Nanobody variants against the Enterococcus penicillinase repressor

The nanobody covered a surface of the Enterococcus penicillinase repressor made up of β-strands and the helices and loops beside them. All structures and effects described here came from structure prediction, and binding was never measured.

Target sequence: MRSLTRKELEILSVFWKNPTKELYVKDVIQSATKLNKNTVPVVIKKLADEGFLKPSSVQKVGKTFAQYYLANVSEDEYIASQFSRKGRQNLFAAFIQKDAKKEELEDLAELLQKKLEQLNEE

Starting nanobody: EVQLVESGGGLVQPGGSLRLSCAASGFTFGLKSIIGWVRRAPGKGEELVAPILPRIGLTSYADSVKGRFTISADISKNTAYLQMNSLRVEDTAVYYCARLLFDVYRGSFGVDYWGQGTLVTVSS

Computed backbone of the complex, before any changes:
């Protein structure tokens, strides 16, 4: 998953604020106030073509039929994709060492044990 | 000249099915071609039921028909189809095949060419 530009992130963040609410171009323009209004439609089309947004419904607005979108990639999925394997390992290690509660550690230990048993059987 | 010829309309009972066809001539379905079905019911405005980009297979549906209607295209026959299942009385309308243009800056579809329309009546 490629890294998004600042403009693309600002636009996709509008969708992430309400991930079940479909939005069309004018809704996004009203929320992405830092961006030029002519930039927003072009970036939405690009994000949709690349699969970060998905078309959801088409509704009549005035004389035309507006295309509505939903986020197709969650904020968590995007953030996770930007870390290297080592970076993800370091964040996981930090969670275990500094943040994880006993119950979370017990759950993780069971998952790790199951995975190790799976790999030994291969 | 661009022409869009619809067929498959008729009278059907609630819960029934119909398949509409739209044969296109005067152009072939290219990568950017957009075909759709627009319906007009008595006393209501126009509703874009579903657009399709035939070469890509990209579709979307009006909320009123999601899960019941399926749009498709056969590029070799230059024809688009609308499969309508679980029909309801409120689906009664004239259904038009349309060639669509997408205005990126408005984020919306406009109609470039209209077909003649085919009447679908859902009644007991």

Residues are numbered sequentially along each chain, without an antibody numbering scheme. In the starting model, the nanobody's framework and CDR2 lay against target strand residues including P55, V58 and F65, while CDR3 ran from target T64 and Q67 to the helix bearing P41, V42 and K45. Each candidate carried replacements in the nanobody and was compared with its parent, the best design so far, called the incumbent.

1. G107Y put an aromatic ring on a CDR3 glycine whose backbone hydrogen-bonded to that of target Q67. The predicted effect was strongly negative, and the starting design remained the incumbent. The candidate could not be placed reliably on the target, possibly because tyrosine was too bulky for a spot where the backbones met so closely.

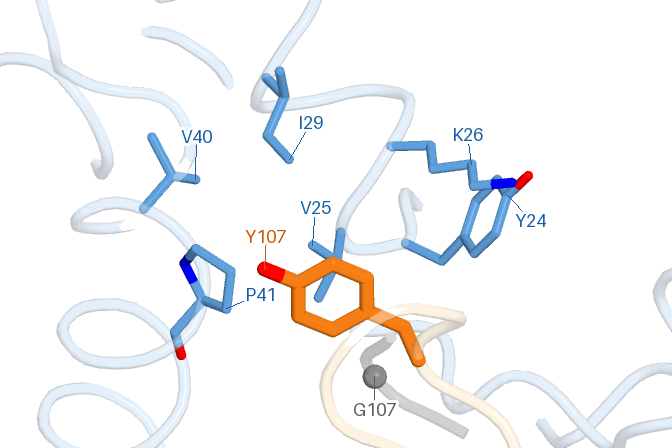
G107Y laid onto the earlier design's pose, with the old residue gray, the new one orange, and target residues including Y24, V25 and P41 blue. Dashes in these pictures mark polar contacts in a single prediction; the description keeps to bonds found in a majority of the models.

2. F102D and V111D introduced acids into CDR3, where F102 had rested against target K45 and Q67 and V111 had grazed target F65. Predicted affinity decreased sharply, and neither replacement was kept. No dependable binding geometry emerged. Exchanging hydrophobic surface for charge was a plausible cause, although the two replacements could not be judged separately.

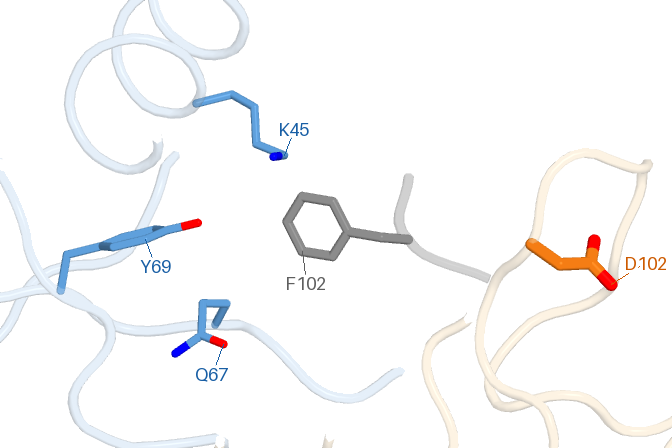
F102D laid onto the earlier design's pose, beside target K45, Q67 and Y69.

3. L58D replaced a CDR2 leucine that lay against target P55. The candidate came out ahead in the prediction and became the incumbent. The aspartate made no consistent contact with the target, so no new interaction explained the gain.

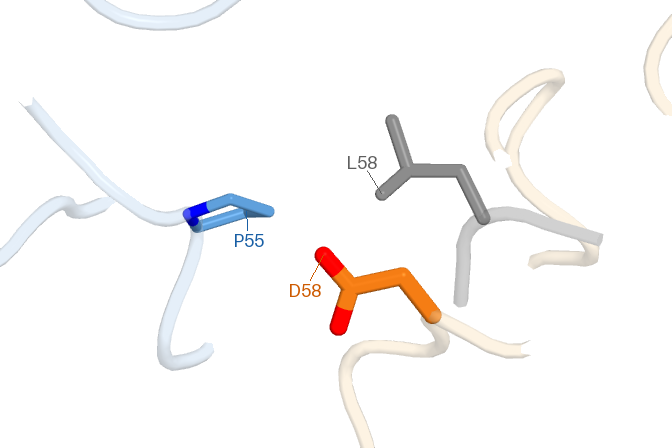
L58D beside target P55.

4. G107P placed proline at the glycine that paired with the backbone of target Q67. It was predicted to be very harmful and was dropped. The modelled complex was unreliable. Proline lacks an amide hydrogen and restricts backbone angles, either of which could have disrupted the pairing.

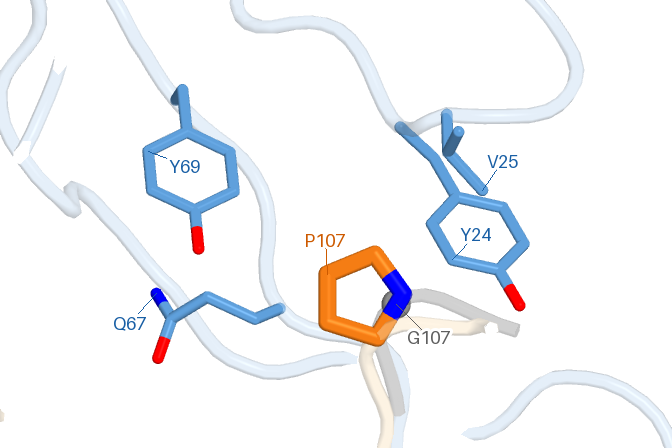
G107P with target Y24, V25, Q67 and Y69.

5. D58T in CDR2 and G110N in CDR3 changed residues that had no persistent contact with the target. Predicted affinity increased, and both were carried forward. T58 brushed target P55, N110 brushed target T64, and nanobody S60 regained its packing against P55. These small additions may have improved the fit, but neither replacement could be credited alone.

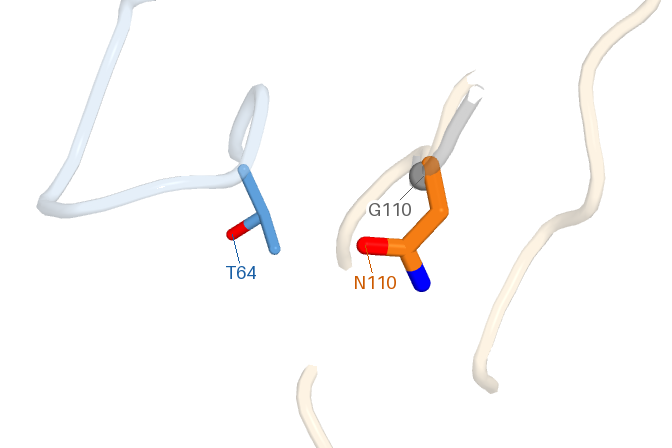
G110N beside target T64.

6. L53E put an acid in place of a CDR2 leucine that had no regular partner on the target. The predicted effect was positive, making this candidate the incumbent. E53 made only glancing contact with target K45, although their opposite charges may have favored the pairing. Elsewhere, nanobody Y61 gained a backbone hydrogen bond with target V58, nanobody K66 a salt bridge with target E22, and nanobody V104 packing against K45, suggesting that the wider interface had settled more closely.

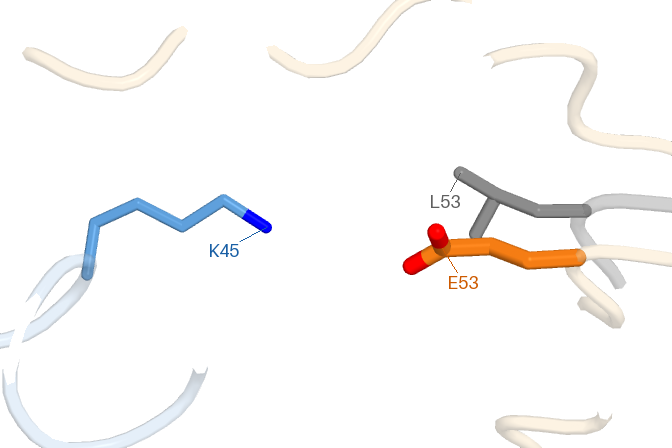
L53E beside target K45.

7. F102E exchanged the CDR3 ring that lay on target K45 and Q67 for glutamate. Predicted affinity was much lower, and the incumbent stood. E102 still lay along K45 and formed a salt bridge with it, but no longer packed against Q67. The nanobody also lost the hydrogen bonds from Y61 to target V58 and from S108 to target T64, along with the packing of V104 against K45. A complementary charge apparently could not substitute for the broad nonpolar ring.

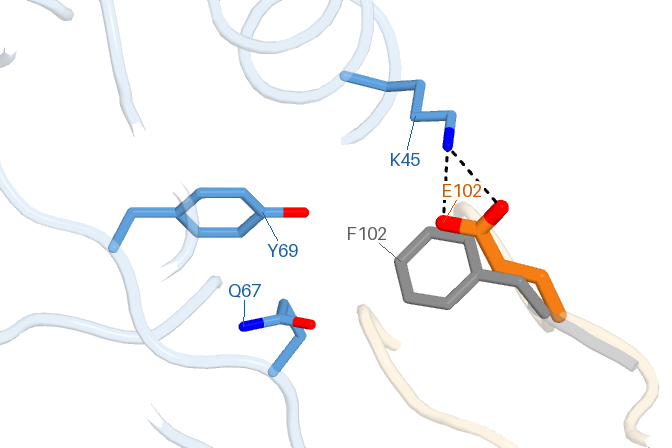
F102E with target K45, Q67 and Y69.

8. R106Y and G107L altered CDR3 neighbors whose backbones hydrogen-bonded to target Y24 and Q67, respectively. The candidate came out behind in the prediction and was set aside. Y106 only skimmed target V25, whereas L107 kept the Q67 bond and nestled among target V25, P41, I44 and Y69. Farther away, nanobody S60, Y61 and K66 lost their respective contacts with target P55, V58 and E22. Accommodating the leucine may have shifted the nanobody, though R106Y could also have contributed.

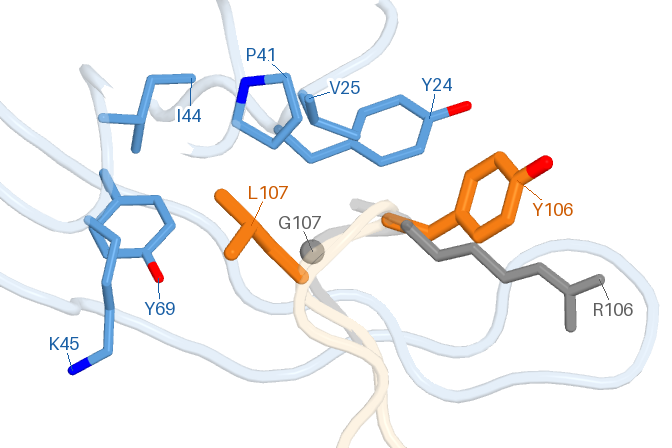
R106Y and G107L with target Y24, V25, P41, I44 and Y69.

9. S108R and F109I replaced a serine that hydrogen-bonded to target T64 and a phenylalanine that leaned on target V58 and Q67 while pairing with the backbone of target F65. Together they were predicted to be harmful and were not kept. R108 hydrogen-bonded to target Y24 and T64 and packed against both and V61, but approached the like charge of target K26. I109 retained only the backbone bond. Nanobody E46 lost its packing against F65, and nanobody P51 and Y61 lost their contacts with V58. Repulsion, removal of the ring, or both may have outweighed the arginine's new contacts.

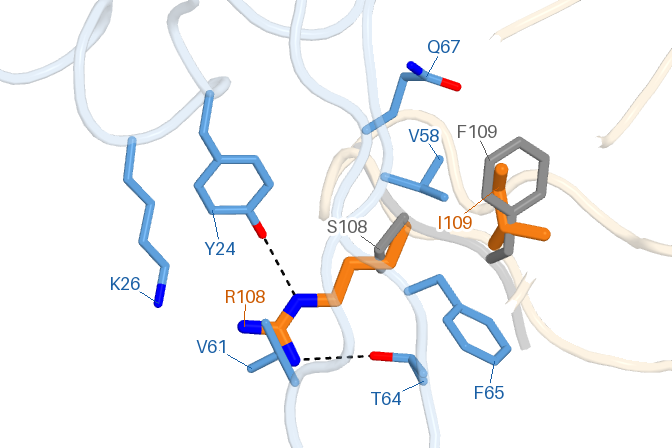
S108R and F109I with target Y24, K26, V58, T64, F65 and Q67.

10. F109W enlarged the ring that sat against target V58 and Q67. Predicted affinity decreased greatly, so phenylalanine stayed. Tryptophan preserved the V58 packing and the backbone bond with target F65, and hydrogen-bonded to Q67. However, nanobody Y61 lost its bond with V58, and nanobody K66 lost its contacts with target E22 and S57. The different shape probably disturbed the seating of the framework.

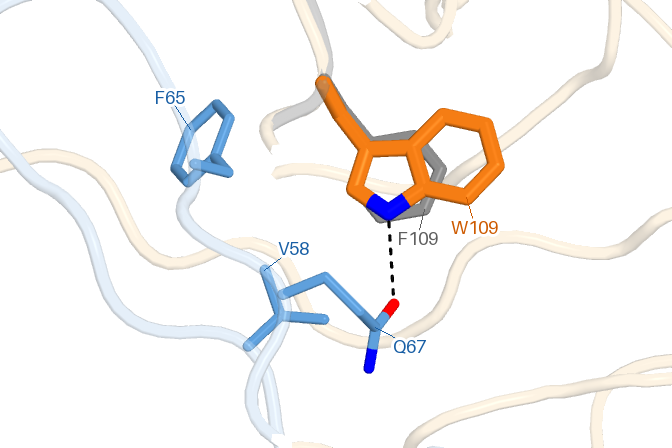
F109W with target V58, F65 and Q67.

11. Y105Q put an amide in place of the CDR3 tyrosine that rested on target V42. It was predicted to be harmless but offered no advantage, and the incumbent was retained. Q105 hydrogen-bonded to the backbone of target N38, perhaps offsetting the lost packing.

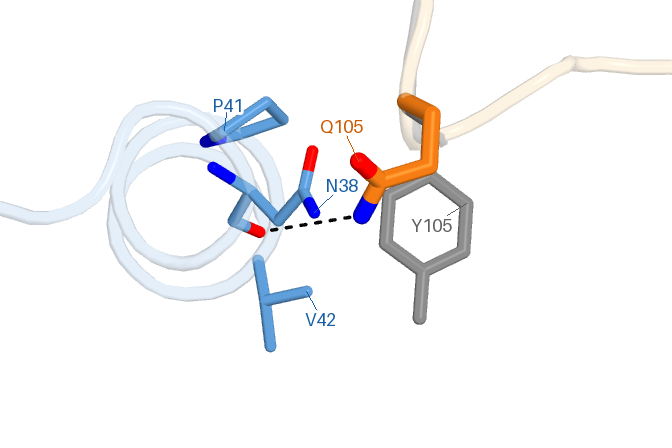
Y105Q with target N38, P41 and V42.

12. Y105K exchanged the same tyrosine, on target V42, for lysine. Predicted affinity was essentially unchanged, and tyrosine again stayed. K105 made only light contact with target V25, N38 and P41, suggesting that the ring's packing had contributed little.

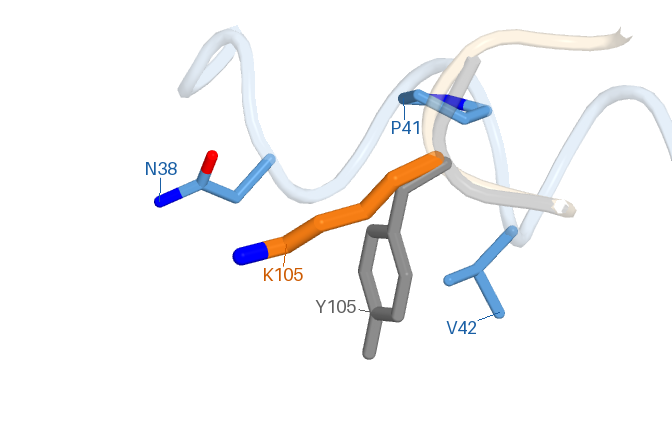
Y105K with target N38, P41 and V42.

13. E53L restored leucine where glutamate had grazed target K45, and Y105D replaced the tyrosine on target V42 with an acid. The candidate came out far behind in the prediction and was discarded. L53 had no stable contact, and D105 just reached target V25 and P41. Nanobody E46 and V104 lost their packing against target F65 and V42, respectively, and nanobody R106 lost its bond to target Y24. Undoing L53E likely explained some of the decline, leaving the aspartate's share uncertain.

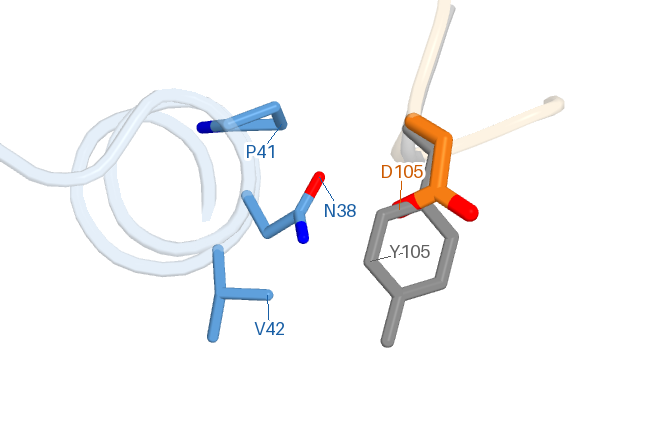
Y105D with target N38, P41 and V42.

14. F109V shortened the side chain that spanned target V58 and Q67. The predicted effect was large and negative, and the incumbent was unchanged. Valine kept the V58 packing and the backbone bond with target F65 but no longer packed against Q67. The same framework contacts at Y61 and K66 disappeared as with tryptophan, suggesting that the site depended on phenylalanine's particular shape.

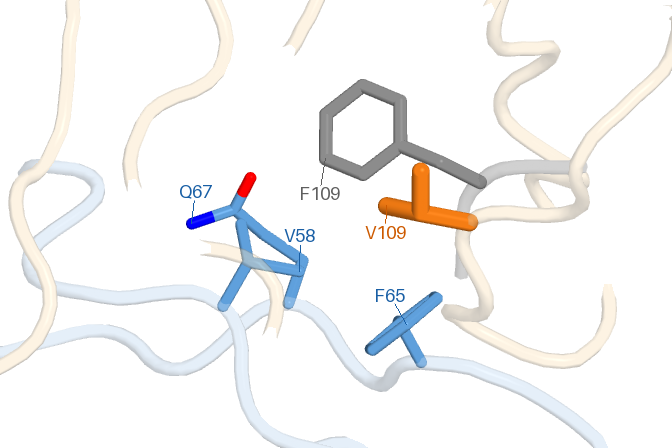
F109V with target V58, F65 and Q67.

15. G107Y was tried in the current incumbent, whose glycine still paired with the backbone of target Q67. Predicted affinity was far lower, and glycine was retained. As in candidate 1, no trustworthy placement was found, so the intervening replacements had apparently made no room for the ring.

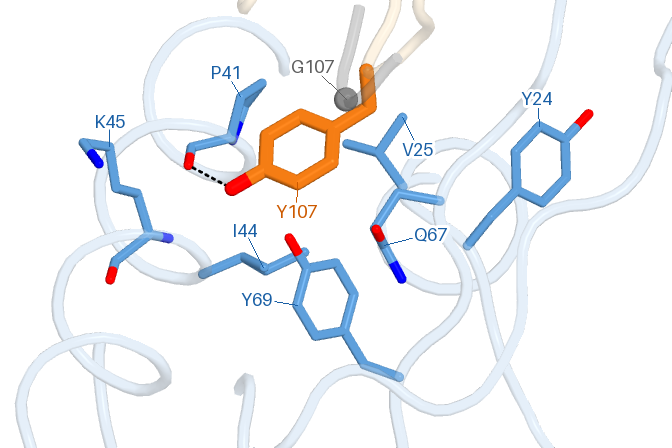
G107Y with target V25, P41, I44, Q67 and Y69.

Candidate 6 was the best design overall. It carried L53E, L58T and G110N relative to the start, came out far ahead of that design in the prediction, and had a confidently modelled interface.

Final nanobody: EVQLVESGGGLVQPGGSLRLSCAASGFTFGLKSIIGWVRRAPGKGEELVAPIEPRIGTTSYADSVKGRFTISADISKNTAYLQMNSLRVEDTAVYYCARLLFDVYRGSFNVDYWGQGTLVTVSS

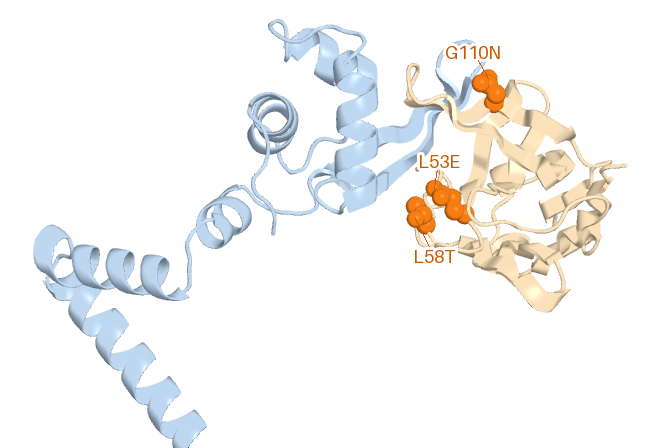
The whole final complex, with the target pale blue, the nanobody pale orange, and side chains that differ from the start as orange spheres.

Against this target, the predictions favored a CDR3 whose backbone paired with target Q67 and F65 through nanobody positions 107 and 109. Glycine was preferred at 107, and phenylalanine at both 102, against target K45 and Q67, and 109, against target V58 and Q67. The framework, which was not varied, supported this arrangement: V38 and L48 gave nonpolar packing against target F65, Y61 paired with the backbone of target V58, and E46 and K66 formed salt bridges with target K60 and E22.

At the margins, the predictions favored glutamate at nanobody position 53, near target K45, and a small polar residue at 58, with threonine tested only alongside N110. Position 105 accepted tyrosine, glutamine or lysine. The predictions argued against proline or bulky residues at 107, acids at 102, and larger or smaller side chains at 109. They also disfavored variants that gained local contacts while giving up the framework's hold on the target's strands.